Scientist: The target is the protein component of ribonuclease P from a Bacillota bacterium, part of the enzyme that trims precursor tRNA. The site spans a helix near the C-terminus and neighbouring strands and loops.

The target sequence is MKVGRLTKNREFRQVYKQGQAYVGRYVVLYVLPRQSSKVTRTGFTVGKKVGGAVQRNRVRRRLKEAYGLLKPRIRAGYDLVFVARPRALTVRFQVLREEVRFLCTRAKLLIIKEGPISG

The starting antibody Fv is VH: EVQLVESGGGVVQPGGSLRLSCVASGFTFSNHTMNWVRQAPGKGLEWVAFVLPGTGEKYYAESVRGRFTISRDDSKNTVFLQMDSLRPEDTAIYYCAKENRPERRRGSSVYLDHWGQGTLVTVSS VL: QSALTQPASVSGSPGQSITISCTGTTSDLGHHGLVSWYQQHPGKAPKAIIFDASKRPSGISNRFSGSKFGNTASLTISGLQAEDEADYYCAALLLSGGTLFGGGTKVTVL

The predicted pose of the binder on its target:
Amino acid sequence: MKVGRLTKNREFRQVYKQGQAYVGRYVVLYVLPRQSSKVTRTGFTVGKKVGGAVQRNRVRRRLKEAYGLLKPRIRAGYDLVFVARPRALTVRFQVLREEVRFLCTRAKLLIIKEGPISG
Amino acid sequence: EVQLVESGGGVVQPGGSLRLSCVASGFTFSNHTMNWVRQAPGKGLEWVAFVLPGTGEKYYAESVRGRFTISRDDSKNTVFLQMDSLRPEDTAIYYCAKENRPERRRGSSVYLDHWGQGTLVTVSS
Amino acid sequence: QSALTQPASVSGSPGQSITISCTGTTSDLGHHGLVSWYQQHPGKAPKAIIFDASKRPSGISNRFSGSKFGNTASLTISGLQAEDEADYYCAALLLSGGTLFGGGTKVTVL
């Protein structure tokens, strides 16, 4: 169940350095295309400014859940990092979910179902 | 600085085909999503298609899906629109449009920050 | 896809302010939806004048301002001038990342 996760500091650092950032009110999304992968990998970062360990773990879980609703529709071949901003601590889940979706829309990561003819 | 120059428009009969080109300069073409937008005579703007940088992934408006193909050649700084099975309602000026690239430290949305002057496609018998 | 609703025309006298509305659905212009505005003079290509609902690209006069409240975006042109006579289009992102345009508003300077 851990397939498609960024786990190494080096992987996160590469995404921050080379990836395109999409900034929301509660979340920043970094997007880095990968040539050799057919899998999109994700990481979730919650900085110390968000709160204590309990609060940070809660925010991380909520981000993972919001992304999880979109994951089946995410294009393959990317490394993604979602970074929680301090305001993410108190945001309602619906609003957080909508922002995650909108960041993915801005990054053109969503696969929209095509009709019977594929291009 | 930024220039987008479309070509390839003309008059064709219904069912015919036409290939549009858009040559870009003044920016790093390989880093930007490119779009086609059309405008029928006396009508508003209608988005047609985009092609992503890097992966080359594509998406189309429902009105053209299955008939039009967008593509890019980064070595020539050129985006293309292959139009097949043309219909009278495809008659329009076709604009090439560049998306901005959001700032890394301060994000912005994407929008069509530069446009070409367009090329006219007329589909009539 | 759905359309963004704009008035067909708006007119004003030189020096006045006018406002063009752009109304969408919750999915188009709701809580996180962002709007761009494009100006098009007759026979010319469109030009971006507002992005992110209220920001101006470099070189755009501060007479153009934008706002968004709920599902309605607004473009305001203050100090109306003859060269402001043009068609104006609002736009939002589709879920795919493509662009959804409004129907356009013709601005006439009296």

Colleague: Numbering runs sequentially along each chain. All the structures and outcomes here are computed, and none is measured.

Scientist: Should VH P102L with VL L93N be considered a gain-of-binding candidate?

Colleague: No, it is predicted to lose binding heavily. In CDR-H3, Pro102 rests against target Gln20 and Tyr22, and its backbone hydrogen-bonds to Gln20. In CDR-L3, Leu93 lies against target Arg106. The candidate has no reliable placement on the target, so I can only infer that a looser loop or a lost nonpolar surface is responsible.

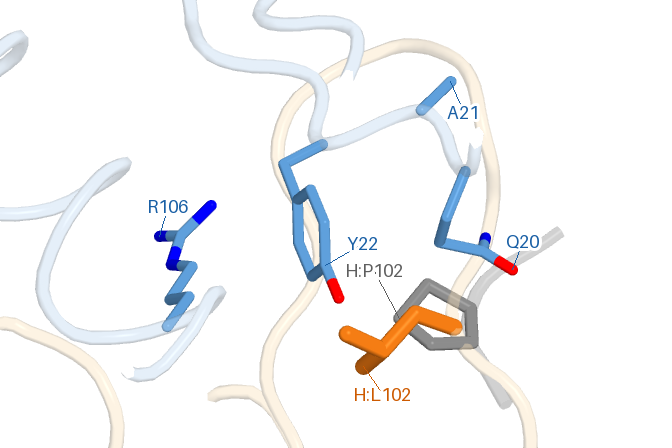
VH P102L is overlaid on the earlier pose near target Gln20, Tyr22 and Arg106, with the old side chain gray, the new one orange and target residues blue. In every panel, a dashed line is a polar contact in that particular model; only those that persist from model to model count as bonds in the text.

Scientist: Do VH T55G and VH R106F make the binder less effective?

Colleague: Yes, far less effective in the prediction. Thr55 in CDR-H2 touches target Tyr78, while VH Arg106 in CDR-H3 only grazes target Val23. No dependable pose emerges. Glycine removes the side chain that meets the tyrosine, but either mutation could be at fault.

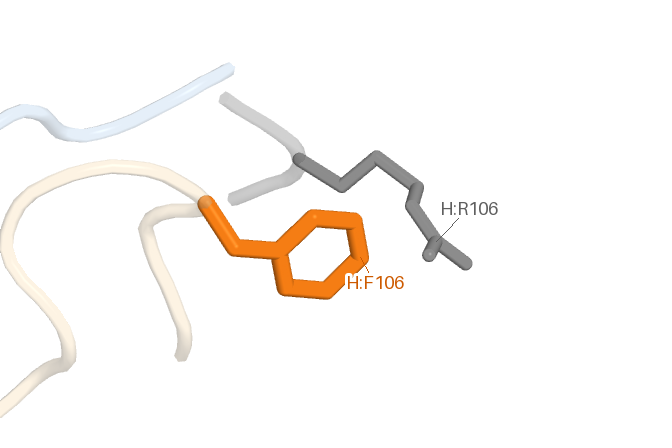
VH R106F is shown with no target residue close enough to draw.

Scientist: How does VH R105W with VL G97S compare with the current lead?

Colleague: Its predicted affinity falls far short. VH Arg105 merely brushes target Val23, whereas the backbone of VL Gly97 hydrogen-bonds to target Lys108. The new complex is too uncertain to read. Glycine may allow a CDR-L3 shape that serine disfavors, or tryptophan may be too bulky.

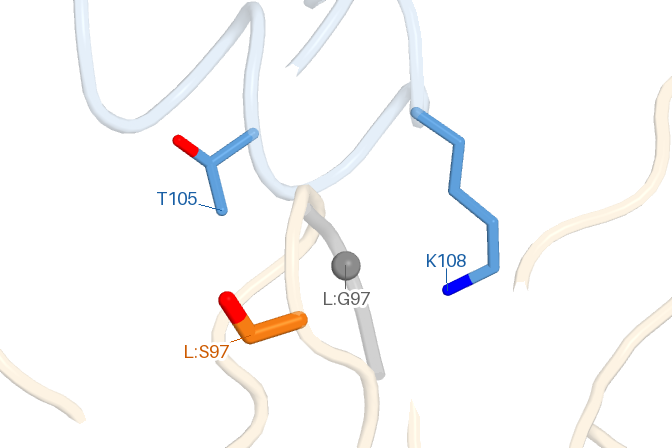
VL G97S is overlaid on the earlier pose beside target Thr105 and Lys108.

Scientist: Could VL G33I and VL L93S weaken the interaction?

Colleague: Yes, they are expected to weaken it greatly. Gly33 in CDR-L1 sits at the edge of target Phe102, where a branched side chain might not fit. Serine offers target Arg106 much less nonpolar surface than Leu93 does. Without a trustworthy pose, both explanations remain guesses.

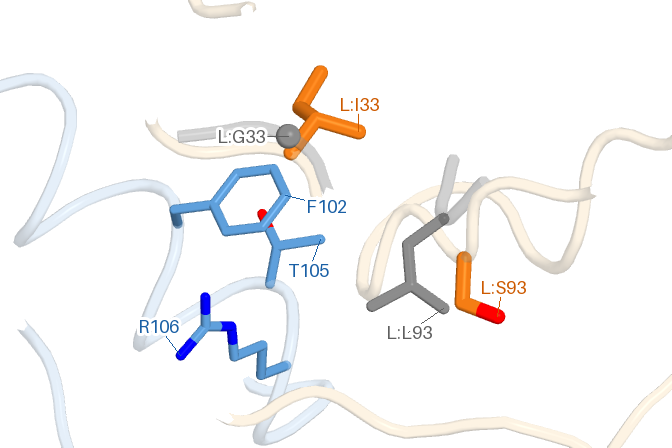
VL G33I and L93S are overlaid on the earlier pose near target Phe102, Thr105 and Arg106.

Scientist: In what direction, if any, do VH S109E and VL L93W move binding?

Colleague: Sharply downward, by prediction. VH Ser109 lightly touches target Arg106, and VL Leu93 sits against it. Glutamate and tryptophan can both suit an arginine, yet the candidate finds no convincing pose. There may be too little room for larger side chains.

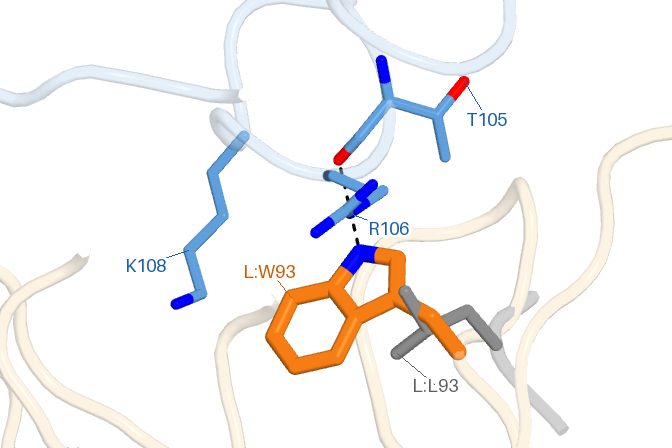
VL L93W is shown with target Thr105, Arg106 and Lys108.

Scientist: Do VH E57N and VH S108N improve affinity?

Colleague: Yes, predicted affinity improves, and this becomes the current lead. In CDR-H2, Asn57 gives up the glutamate's salt bridge to target Arg75, but still touches that residue and hydrogen-bonds to target Tyr78. In CDR-H3, Ser108 has no lasting contact, whereas Asn108 meets target Tyr22 and Arg106. It hydrogen-bonds to the backbone of target Val23, and its own backbone bonds to Arg106.

The longer amide plausibly reaches a strand that serine cannot, though the mutations are not tested separately. Elsewhere, VH Thr55 gains contact with target Pro33, and VH Arg65 leaves target Glu114.

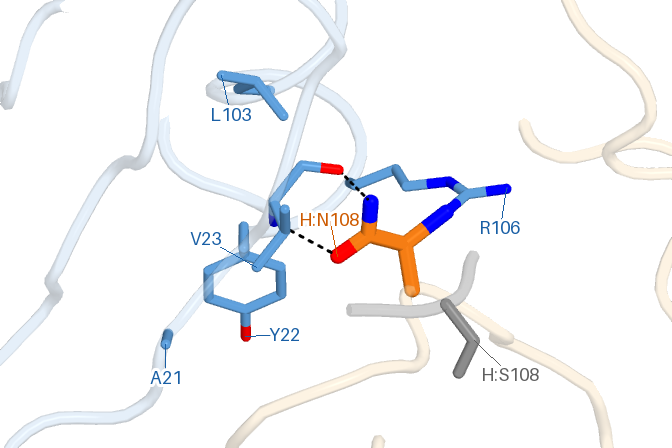
VH S108N is shown with target Tyr22, Val23 and Arg106.

Scientist: Should VH N100S with VL H31R be considered a gain-of-binding candidate?

Colleague: Yes, it gains predicted binding and takes over as the current lead. VH position 100 has no persistent contact as either residue. In CDR-L1, His31 only skims target Arg101, while Arg31 forms a salt bridge with Glu98 on the target helix. A long, positive side chain suits that acid, although serine could also help by changing the shape of CDR-H3.

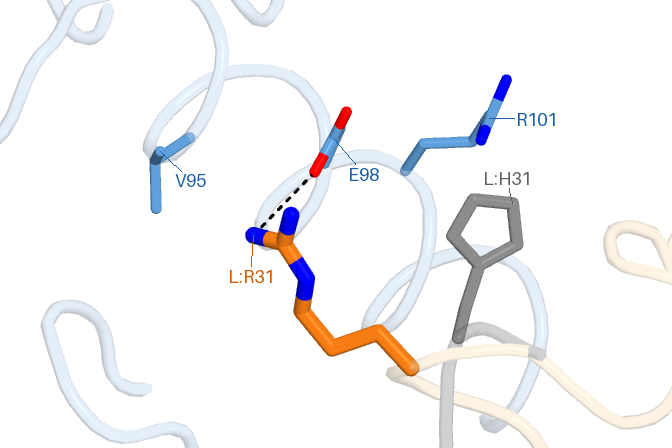
VL H31R is shown with target Val95, Glu98 and Arg101.

Scientist: Do VH F50I and VH T55D make the binder less effective?

Colleague: Yes, much less effective as modelled. Phe50 in CDR-H2 lies against target Lys108, which isoleucine hardly reaches. Thr55 touches target Pro33 and Tyr78 and hydrogen-bonds to the tyrosine, but aspartate holds no contact. The pose shifts, and VH Arg101 and Pro102 lose their hydrogen bonds to target Gln20. Both original side chains may help seat the binder.

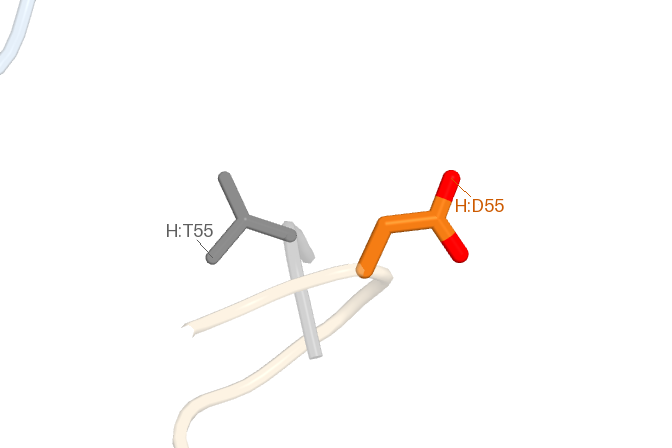
VH T55D is shown with the old binder overlaid on the new pose and no target residue near enough to draw.

Scientist: How does VH F50S with VL L95H compare with the current lead?

Colleague: It falls well short in predicted affinity, by a wide margin. Serine removes the aromatic ring beside target Lys108, and histidine puts a polar ring where Leu95 in CDR-L3 meets target Arg101. No credible pose results. The long stems of lysine and arginine may want nonpolar neighbours here.

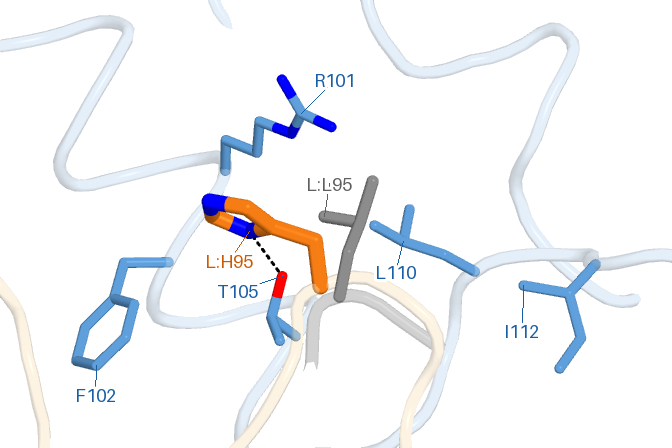
VL L95H is shown with target Arg101, Thr105, Leu110 and Ile112.

Scientist: Could VH T55P and VH Y59L weaken the interaction?

Colleague: Yes, a large weakening is predicted. Proline touches target Gly77 and Tyr78, but loses threonine's contact with Pro33 and, lacking a hydroxyl, its hydrogen bond to Tyr78. Also in CDR-H2, Tyr59 reaches target Ile112, while the shorter leucine does not. VH Gly54 loses a backbone hydrogen bond to target Gln35 too, perhaps because proline reshapes the loop.

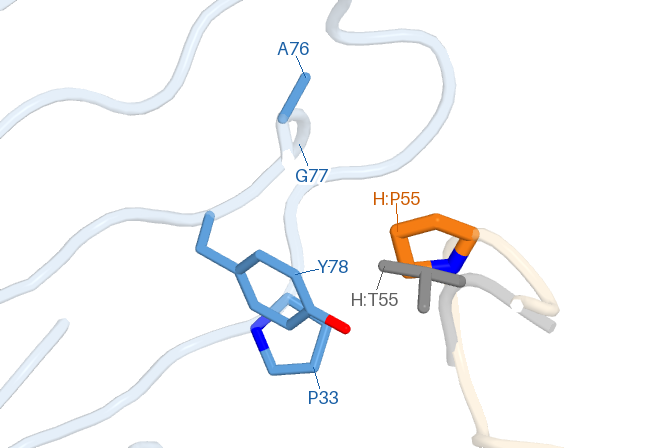
VH T55P is shown with target Pro33, Gly77 and Tyr78.

Scientist: In what direction, if any, do VH G107P and VH V110Y move binding?

Colleague: Upward in the prediction, making this the current lead. Gly107 has no steady partner, whereas proline nestles against target Val23. Val110 only grazes target Arg106 and Lys108, whereas tyrosine lies against Arg106.

More of CDR-H3 gathers around that arginine: Glu99 gains a salt bridge, Ser100 a backbone hydrogen bond and Pro102 a close contact, though Asn108 no longer packs against it. Proline may stiffen the loop while the aromatic ring supports the arginine, but the credit belongs to the pair.

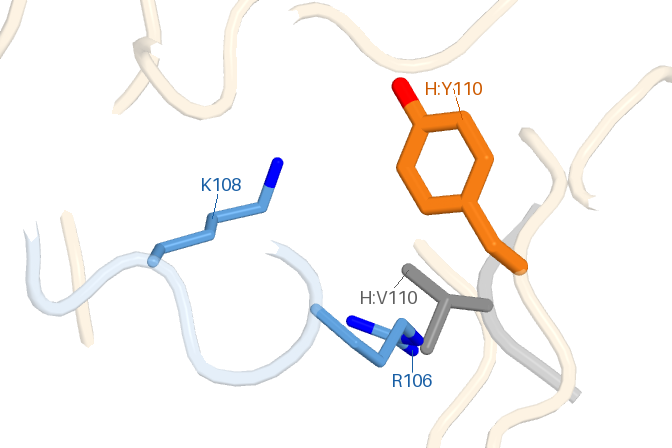
VH V110Y is shown with target Arg106 and Lys108.

Scientist: Do VH L52I and VH Y110D improve affinity?

Colleague: No, predicted affinity drops steeply. Position 52 in CDR-H2 touches target Lys108 either way, and Asp110 replaces the tyrosine's packing with a salt bridge to target Arg106. However, the pose shifts. VH Glu99 and Ser100 lose their bonds to that arginine, and VH Pro102 loses its packing against target Gln20. VH Asn108 gains a hydrogen bond to Arg106, and other contacts appear, but the new salt bridge seems to come at the expense of a better arrangement.

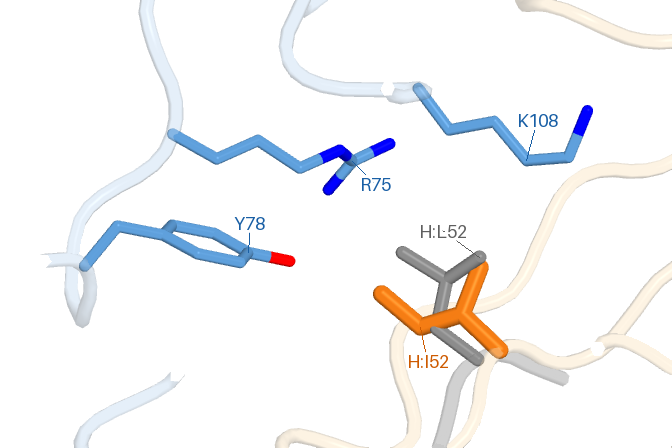
VH L52I is shown with target Arg75, Tyr78 and Lys108.

Scientist: Should VH S100E with VL R31Y be considered a gain-of-binding candidate?

Colleague: No, the computed loss is large. The binder adopts a different pose, in which the backbone of VH residue 100 bonds to target Arg25 instead of Arg106. VL Tyr31 touches target Gln20, and the arginine's salt bridge to Glu98 is gone. That charge pair may help orient the binder, even with target Arg101 close by, though the added glutamate could also drive the move.

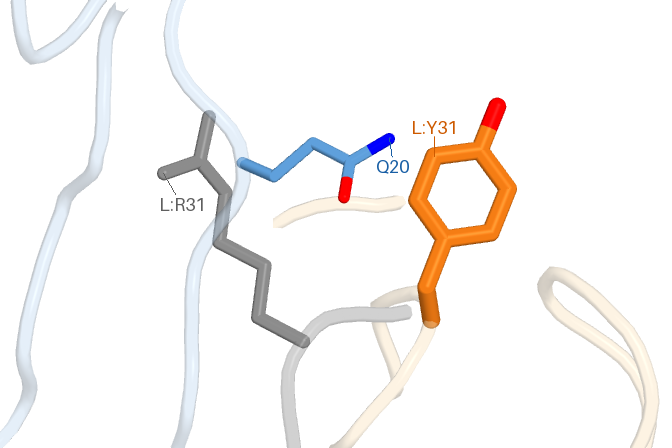
VL R31Y is shown near target Gln20, with the old binder overlaid on the new pose.

Scientist: Do VH L52M and VH S109F make the binder less effective?

Colleague: Yes, they are predicted to make it far less effective. Methionine still touches target Lys108, and Phe109 keeps serine's backbone hydrogen bond to target Arg106, so those contacts don't explain it. The losses lie elsewhere in CDR-H3: Arg101 stops packing against target Gln20, Pro107 leaves Val23, and Asn108 loses its backbone bond to Arg106. VH Tyr60 gains contact with target Ile117, but the bulky phenylalanine may distort CDR-H3.

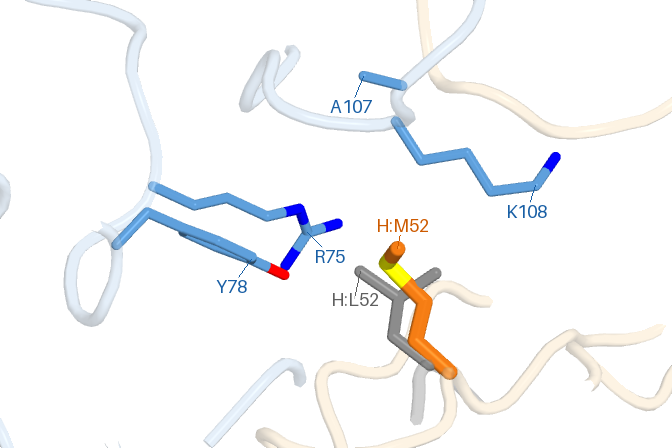
VH L52M is shown with target Arg75, Tyr78 and Lys108.

Scientist: How does VH N57G with VL L93F compare with the current lead?

Colleague: It falls far below it in predicted affinity. Glycine removes the side chain that touches target Arg75 and hydrogen-bonds to Tyr78. Phenylalanine replaces a leucine fitted against target Thr105 and Arg106, and the complex cannot be placed with confidence. Smaller polar and larger aromatic replacements for Leu93 all accompany losses, which suggests a need for leucine's shape, although each comes with another mutation.

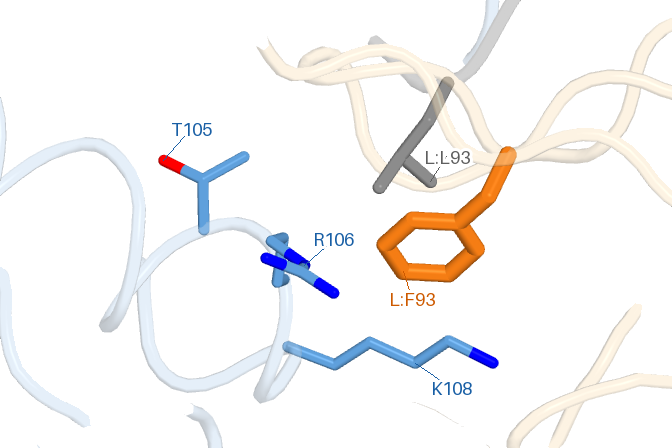
VL L93F is shown with target Thr105, Arg106 and Lys108.

Scientist: Which design is best overall?

Colleague: The one carrying VH E57N, N100S, G107P, S108N and V110Y with VL H31R. It is predicted to bind far better than the starting design, with a confidently modelled interface.

Its sequence is VH: EVQLVESGGGVVQPGGSLRLSCVASGFTFSNHTMNWVRQAPGKGLEWVAFVLPGTGNKYYAESVRGRFTISRDDSKNTVFLQMDSLRPEDTAIYYCAKESRPERRRPNSYYLDHWGQGTLVTVSS VL: QSALTQPASVSGSPGQSITISCTGTTSDLGRHGLVSWYQQHPGKAPKAIIFDASKRPSGISNRFSGSKFGNTASLTISGLQAEDEADYYCAALLLSGGTLFGGGTKVTVL

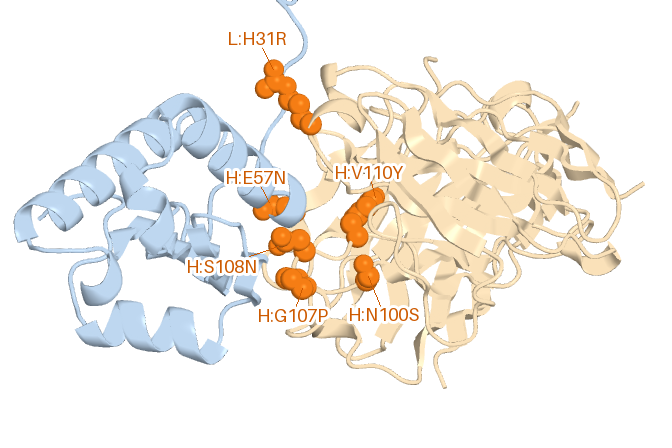
The final complex is shown with the target pale blue, the binder pale orange and the side chains that differ from the start as orange spheres.

Scientist: What does this target want from a binder?

Colleague: The predictions favor enclosing target Arg106 and Lys108, with the acidic VH Glu99 pairing with both. Arg106 takes an aromatic at VH 110, leucine at VL 93, and backbone hydrogen bonds from VH Ser100, Asn108 and Ser109. Lys108 takes nonpolar support from VH Phe50 and Leu52, plus the backbone of VL Gly97.

Along the target's strands, they favor prolines at VH 102 and 107 against Tyr22 and Val23, an amide at VH 108 to reach the backbone, and VH Arg101 bonding to Gln20. Target Tyr78 suits small hydrogen-bonding side chains at VH 55 and 57. On the helix, Glu98 suits a positive charge at VL 31, and Arg101 and Thr105 suit leucine at VL 95.

They disfavor stripping away those side chains, adding bulk at VH 109 or VL 93, and adding acids simply because the target is basic. Since every candidate pairs its mutations, these preferences for individual positions remain inferences.